User: The target is a polymerase nucleotidyl transferase domain-containing protein from candidate phyla bacteria, possibly just one domain of it. How does the starting minibinder sit on it?

Target: MLIKAERKKLNKREINRIVTLFKDKLKQEKIPFQKVILFGSYAASAAHIDSDIDVAVILPQDVSRDVRQKVNDIAWWAKQINVKLEPHILGSNDFENDFISLPAEIKKYGIVA

Starting design: SRVRLFRFMNAALRAIRRGKMTEEEFNKTTAAFLKEYGDSMSPEERQAFGDFGKLAAKLFAEQ

This is the structural model for those sequences.
């Protein structure tokens, strides 16, 4: 059996499956996300083999104490789904702020998943 | 990269300390991380990952 000499970046179907599993986990855990947005190199069609799958999780600015505690677990849930998955948690007010660089990138190249 | 490794290790340790992860889940996810990124780790990163594993084992033993 031959071992491939070179790895490949993920295709659109694989990305969609990973993001769907992630959204399902957020729903199961009752995280009240407003949007999950794919951004970064995969959204800009610039991904390479070492690229992360960057997703923004937009939450209401005011969430319950119970939700705030669970937010600390989101990063690990993402790794359990796929180690390339990198969640970025943003409050809705911060997401709407055009003077913060990350929200600006997300609005320019992001794909609502 | 060093940032990717740091993010992974911190997320894992936080989950262990919160009692939100079994040792089996930890072993599965860390194996997946090594499969994806292990060949690209520097000697320093491999040392840090080893130290992280020892710390994780200690934390699991305390639960």
């Amino acid at each position: 059996m031959l071992i491939k000499a070179e790895r490949k970046k993920l295709n659109k179907r694989e990305i969609n499956r990973i993001v769907t599993l992630f959204k399902d986990k957020l729903k199961q855990e009752k995280i009240p996300f407003q949007k999950v947005i794919l951004f970064g190199s995969y959204a800009a069609s610039a991904a390479h083999i070492d690229s992360d799958i960057d997703v923004a999780v937009i939450l209401p600015q005011d969430v319950s104490r119970d939700v705030r505690q669970k937010v600390n677990d989101i990063a690990w849930w993402a790794k359990q789904i796929n180690v390339k998955l990198e969640p970025h948690i943003l409050g809705s007010n911060d997401f709407e702020n055009d003077f913060i660089s990350l929200p600006a990138e997300i609005k320019k190249y992001g794909i609502v998943a | 990269s060093r940032v990717r490794l740091f993010r992974f290790m911190n997320a894992a340790l936080r989950a262990i300390r919160r009692g939100k992860m079994t040792e089996e889940e930890f072993n599965k996810t860390t194996a997946a991380f090594l499969k994806e990124y292990g060949d690209s780790m520097s000697p320093e990163e491999r040392q840090a990952f080893g130290d992280f594993g020892k710390l994780a084992a200690k934390l699991f033993a305390e639960q």

Advisor: All structures and binding outcomes here are predictions from a computed interface, not measurements.

The binder gathers around Trp76 on a target helix, touching it with Phe8, Ala11, Ala12 and Ala15 from helix 1, Met21 from a loop and Thr29 from helix 2. Binder Arg4 and Arg18 form salt bridges with target Asp52 and Asp73, respectively. Further along helix 2, Phe33, Glu36 and Tyr37 rest on target Val83, and Glu36 pairs with target Lys84.

User: What does Tyr37Met do?

Advisor: It is predicted to destabilize the complex severely. Tyr37 lies against target Val83, while the methionine variant has no reliable pose. A flexible chain may be a poor substitute for the rigid ring.

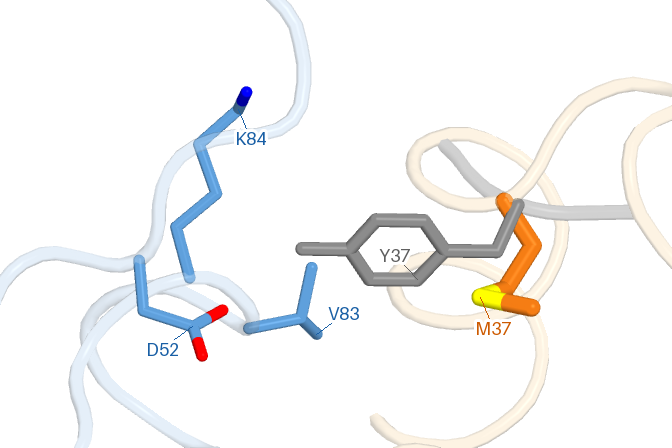
Tyr37Met, overlaid on the earlier pose near target Asp52, Val83 and Lys84, with the old side chain gray, the new one orange and target residues blue. Here and below, any dashes link polar atoms that lie close in one sampled model; the text follows the consensus of the predictions, so the two can differ.

User: And Phe8Val, in helix 1?

Advisor: This variant underperforms in silico. Phe8 reaches target Trp76 and Lys79, but valine makes no consistent contact and the binder sits differently. Valine is probably too short to bridge the gap.

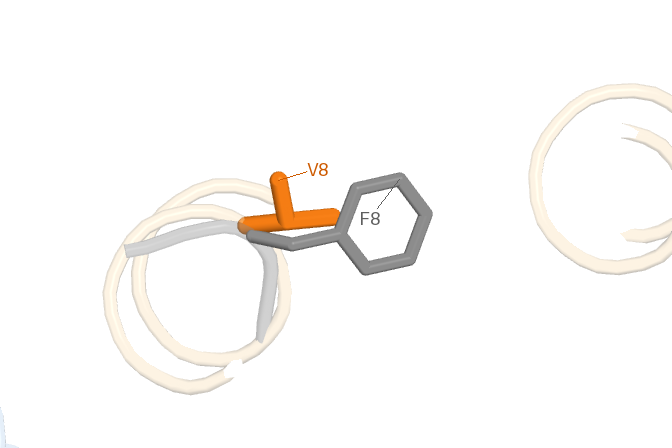
Phe8Val, with the old binder overlaid on the new pose and no target residue near enough to draw.

User: How does binder Arg7Asn fare?

Advisor: It is predicted to destabilize the complex. The arginine only grazes target Glu86, yet without it no dependable pose emerges. So faint a contact explains little, though charge attraction may contribute.

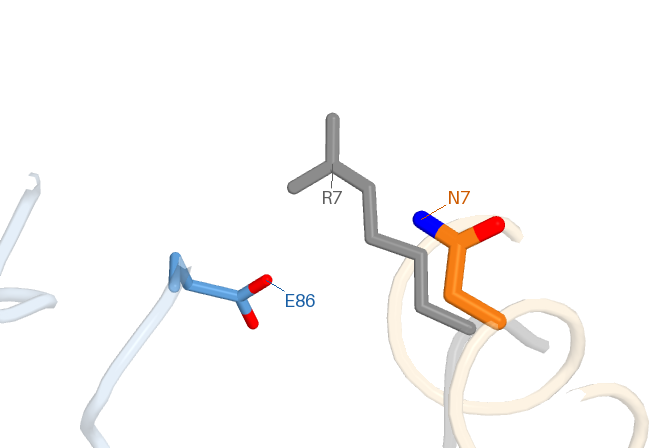
Binder Arg7Asn beside target Glu86.

User: What about Arg4Gln?

Advisor: It underperforms badly in silico. Arg4 pairs with target Asp52 and hydrogen-bonds to the backbone of Asp50. Neutral glutamine cannot form a salt bridge, which may be why its pose is uncertain.

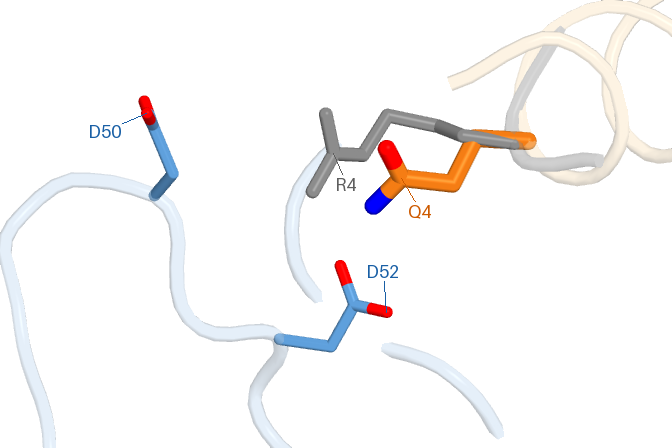
Arg4Gln, overlaid on the earlier pose beside target Asp50 and Asp52.

User: What happens with Ala11Leu?

Advisor: Predicted stability hardly changes, so alanine stays. Leucine touches the same target residues, Ala75 and Trp76. Binder Arg14 gains a salt bridge to target Asp73, while Arg18 loses its hydrogen bond to the target's Gln69 backbone, perhaps an even trade.

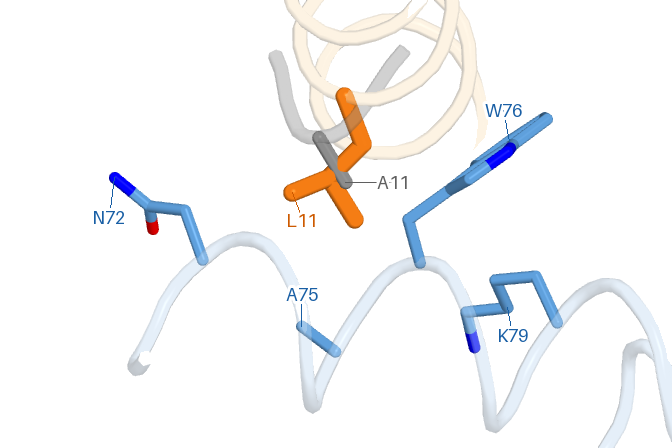
Ala11Leu among target Asn72, Ala75, Trp76 and Lys79.

User: And Thr29Val, in helix 2?

Advisor: It outperforms the start in silico and becomes the current lead. Valine keeps threonine's contacts with target Trp76 and Lys79 and adds Gln80. Swapping a hydroxyl for a methyl plausibly suits the tryptophan ring and the lysine's hydrocarbon stem.

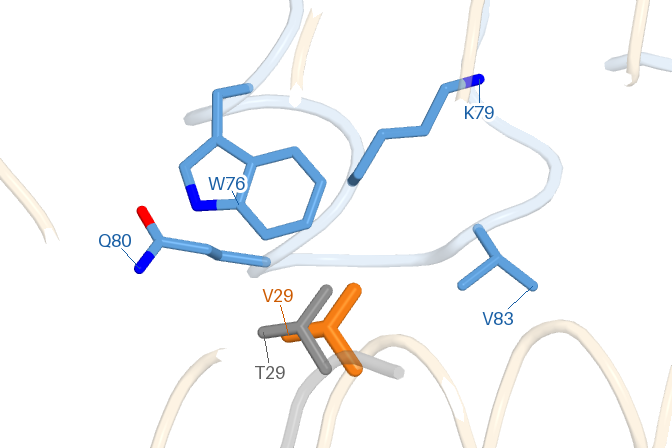
Thr29Val near target Trp76, Lys79, Gln80 and Val83.

User: What about Phe26Leu together with Phe33Tyr?

Advisor: The pair is predicted to stabilize the complex, and both edits join the current lead. Leu26 settles against target Trp76, where Phe26 has no lasting contact. Tyr33 rests on target Val83, as Phe33 does. This variant alone cannot divide the credit.

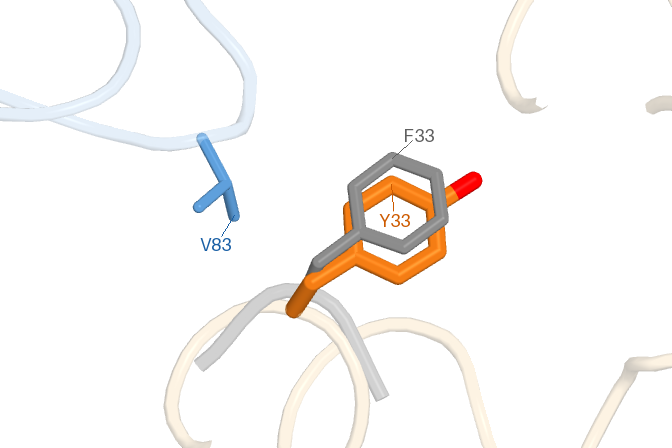
Phe33Tyr beside target Val83.

User: How does Met21Gly do, in the loop?

Advisor: It outperforms the current lead in silico and is carried forward. Methionine leans on target Trp76, whereas glycine scarcely reaches it, and binder Phe8 also loses that ring. Lost contacts do not explain a gain, but glycine might let the loop turn more comfortably.

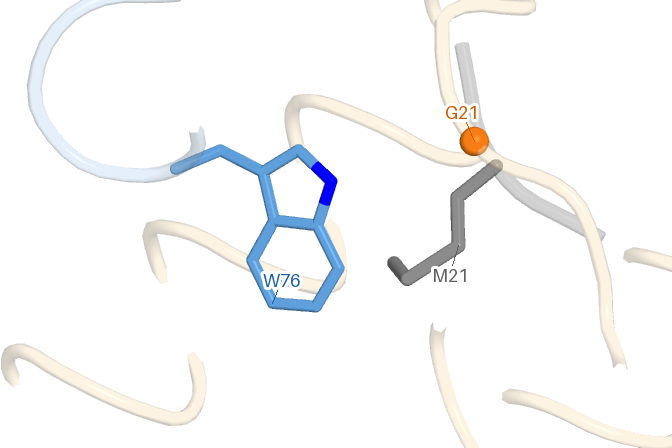
Met21Gly near target Trp76.

User: And Glu36Pro?

Advisor: A large destabilization of the complex is predicted. Glu36 forms salt bridges with target Arg7 and Lys84, hydrogen-bonds to that arginine through its backbone and touches Val83. With proline there is no trustworthy pose, possibly because its ring distorts helix 2.

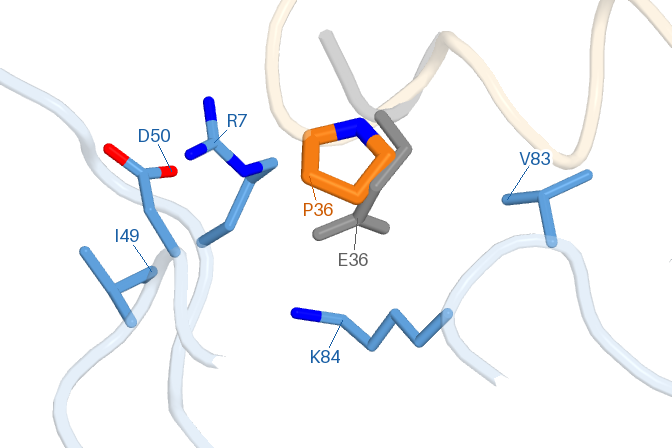
Glu36Pro, overlaid on the earlier pose near target Arg7, Ile49, Asp50, Val83 and Lys84.

User: What do Arg4Lys and Leu26Phe do together?

Advisor: They underperform in silico. Lysine keeps the salt bridge to target Asp52 but loses the Asp50 backbone hydrogen bond, while Phe26 touches target Trp76 as leucine does. Arginine's broader head, with more hydrogen-bond donors, may fit this loop better, though either edit could be responsible.

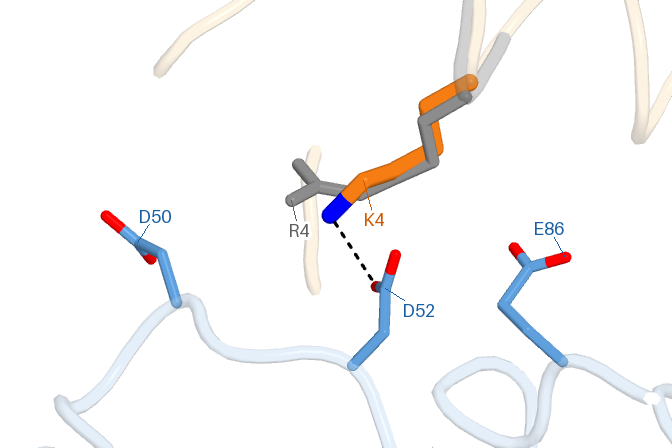
Arg4Lys near target Asp50, Asp52 and Glu86.

User: And Leu26Phe with Val29Thr?

Advisor: This variant roughly ties the current lead in silico and is not kept. Both positions retain their target partners, and binder Phe8 and Ala11 regain target Trp76. With Gly21 and Tyr33 present, the starting residues seem to serve about equally well. That also hints that Lys4 is the previous variant's weakness.

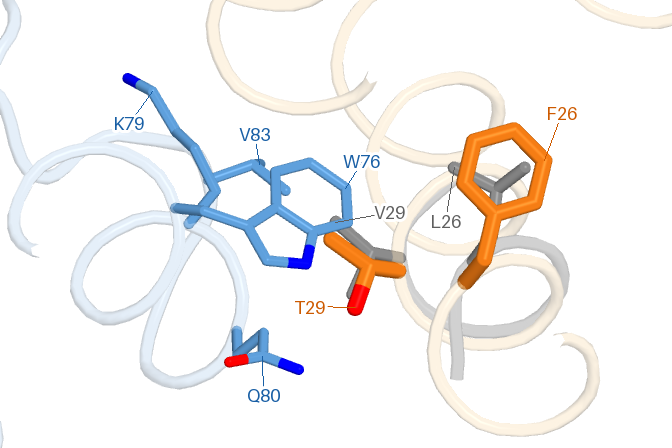
Val29Thr and Leu26Phe near target Trp76, Lys79, Gln80 and Val83.

User: What about Glu25Asp with Leu26Ser?

Advisor: Together they are predicted to destabilize the complex sharply. Either acid at position 25 only brushes target Gln80, but serine gives up most of leucine's contact with Trp76. The pose shifts, and binder Glu36 loses its salt bridge to target Arg7. Both new residues favor helices less, which may matter, but their effects cannot be separated.

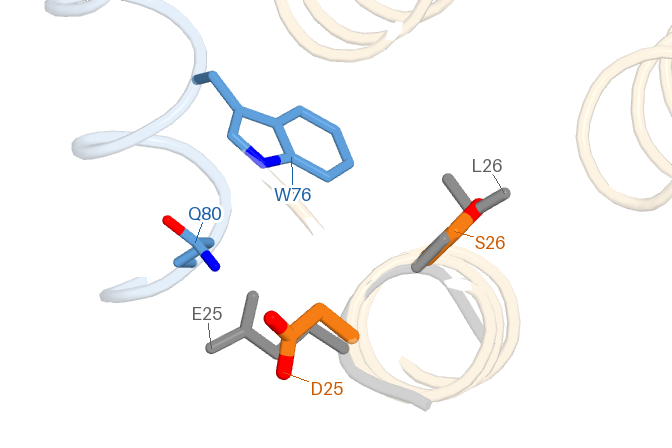
Leu26Ser and Glu25Asp near target Trp76 and Gln80.

User: How does Val29Tyr compare?

Advisor: It underperforms in silico. Tyrosine meets the same target Trp76, Lys79 and Gln80. Elsewhere, binder Arg7 gains a salt bridge to target Glu86, and Phe8 and Tyr37 reach Val83, while Arg14 leaves target Asn72. The ring may be too bulky for a site that accepts valine and threonine.

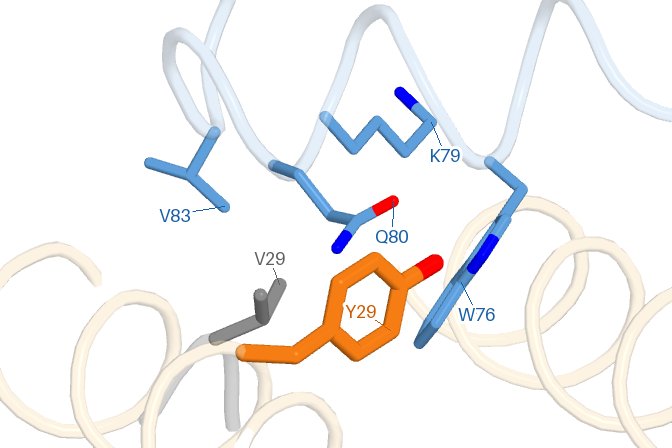
Val29Tyr among target Trp76, Lys79, Gln80 and Val83.

User: And Glu25Ala with Leu26Gln?

Advisor: In silico, this pair underperforms by a wide margin. Ala25 skims target Trp76 and Gln80, and Gln26 still lies on Trp76. Binder Tyr37 gains a hydrogen bond to target Asp52, but Arg18 loses target Gln69 and Asn72. A polar residue at position 26 may be costly, although losing Glu25 could matter as much.

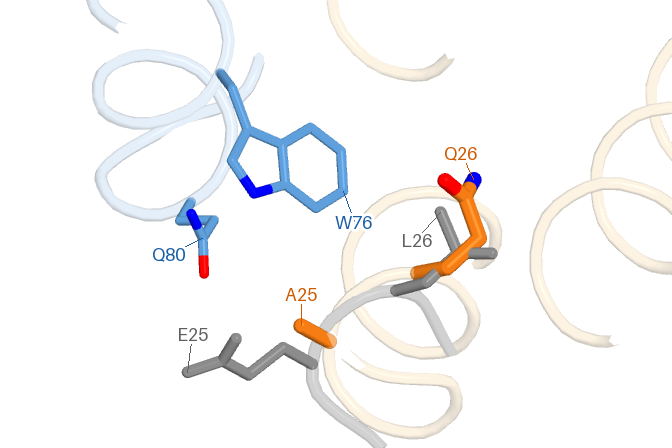
Leu26Gln and Glu25Ala near target Trp76 and Gln80.

User: What does Glu36Asn do?

Advisor: It leaves predicted stability about level, so glutamate stays. Asparagine gives up both salt bridges but hydrogen-bonds to target Lys84 and touches Ala5 and Val83. Binder Tyr37 also gains a hydrogen bond to target Asp52. These neutral contacts may compensate.

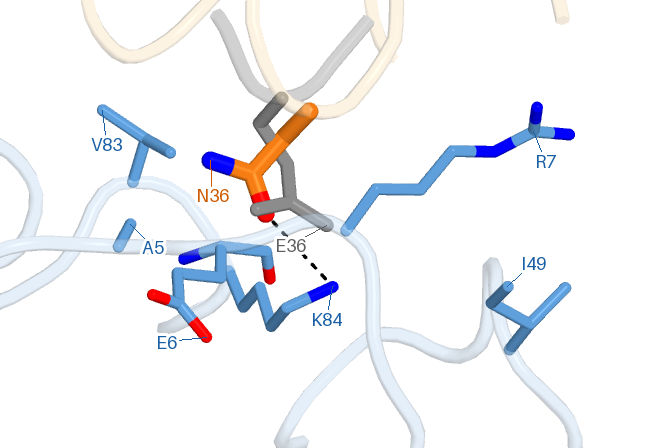
Glu36Asn near target Ala5, Arg7, Ile49, Val83 and Lys84.

User: And Glu36Gln?

Advisor: It matches the current lead in silico without replacing it. Glutamine lies against target Arg7, Val83 and Lys84, trading the salt bridges for hydrogen bonds to Asp50 and the Ile49 backbone. The binder's own Arg7 gains a salt bridge to target Glu86. Position 36 apparently needs no charge.

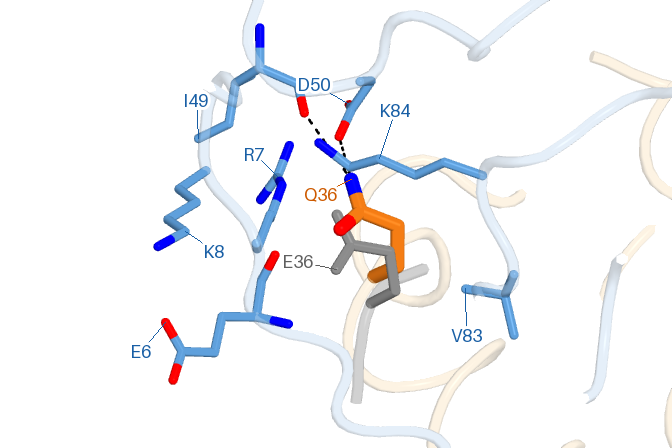
Glu36Gln near target Arg7, Ile49, Asp50, Val83 and Lys84.

User: What about Leu26Ala?

Advisor: Little change in stability is predicted, and leucine is retained. Alanine hardly reaches target Trp76, but binder Phe8 and Ala11 regain it. Leucine's packing therefore looks dispensable, suggesting that the serine and glutamine variants suffer from polarity or their Glu25 edits rather than lost bulk.

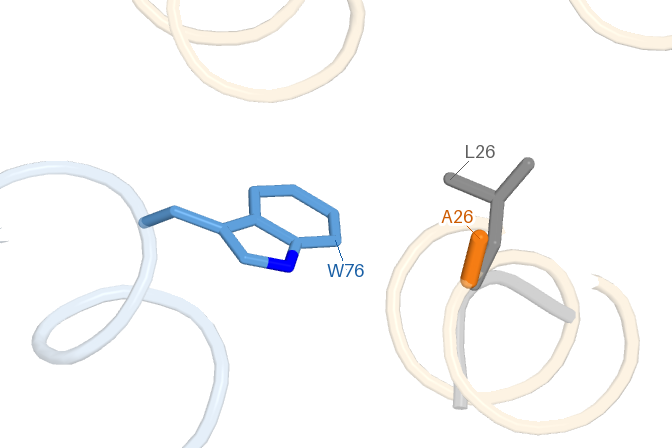
Leu26Ala beside target Trp76.

User: How does Lys20Asn fare, in the loop?

Advisor: It is predicted to destabilize the complex. Lysine is only marginally in touch with target Asp73 and Trp76, while asparagine packs against Asp73 and hydrogen-bonds to it. The added contact does not account for the decline, but losing a positive charge near that aspartate might.

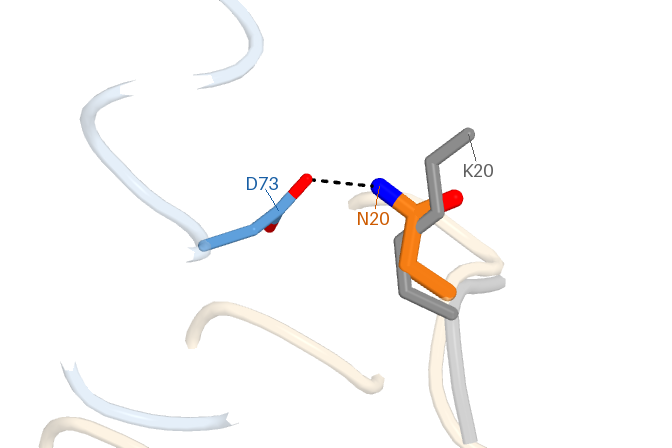
Lys20Asn beside target Asp73.

User: And Tyr33Phe?

Advisor: It underperforms in silico, so tyrosine stays. Both rings rest on target Val83, and the contacts do not reveal why the hydroxyl helps. This edit does isolate it, suggesting that Tyr33 contributes to the earlier gain from Phe26Leu with Phe33Tyr.

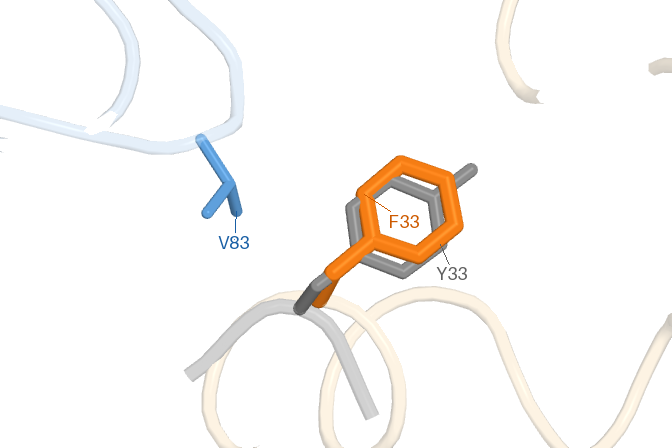
Tyr33Phe beside target Val83.

User: Which design is best overall?

Advisor: The current lead, carrying Met21Gly, Phe26Leu, Thr29Val and Phe33Tyr. It far outperforms the start in silico, and its interface is predicted with confidence.

Final design: SRVRLFRFMNAALRAIRRGKGTEEELNKVTAAYLKEYGDSMSPEERQAFGDFGKLAAKLFAEQ

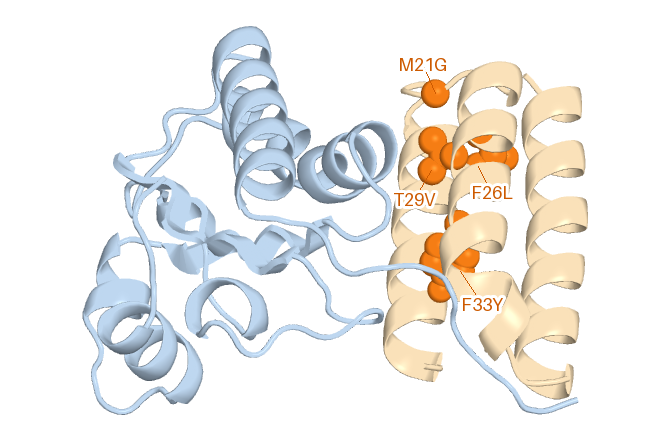
The whole final complex, with the target pale blue, the binder pale orange and side chains that differ from the start as orange spheres.

User: So what does this target want from a binder?

Advisor: The predictions favor mostly small or medium nonpolar side chains around target Trp76, supplied by binder Ala12, Ala15, Leu26 and Val29, with Phe8 reaching target Lys79. Position 26 also accepts alanine. Phenylalanine there is tolerated together with threonine at 29.

Around that core, they favor Arg4 against target Asp50 and Asp52, and Tyr33 on target Val83. Binder Arg18 pairs with target Asp73, though no edit tests it. Position 36, facing target Arg7 and Lys84, takes glutamate, glutamine or asparagine. Binder Arg7, Lys20, Gly21 and Tyr37 are preferred to the alternatives tried, despite sparse contacts.

The predictions argue against removing the positive charges at binder positions 4, 7 and 20, and against valine at 8, tyrosine at 29, proline at 36 or methionine at 37. They also disfavor replacing Glu25 while making position 26 polar.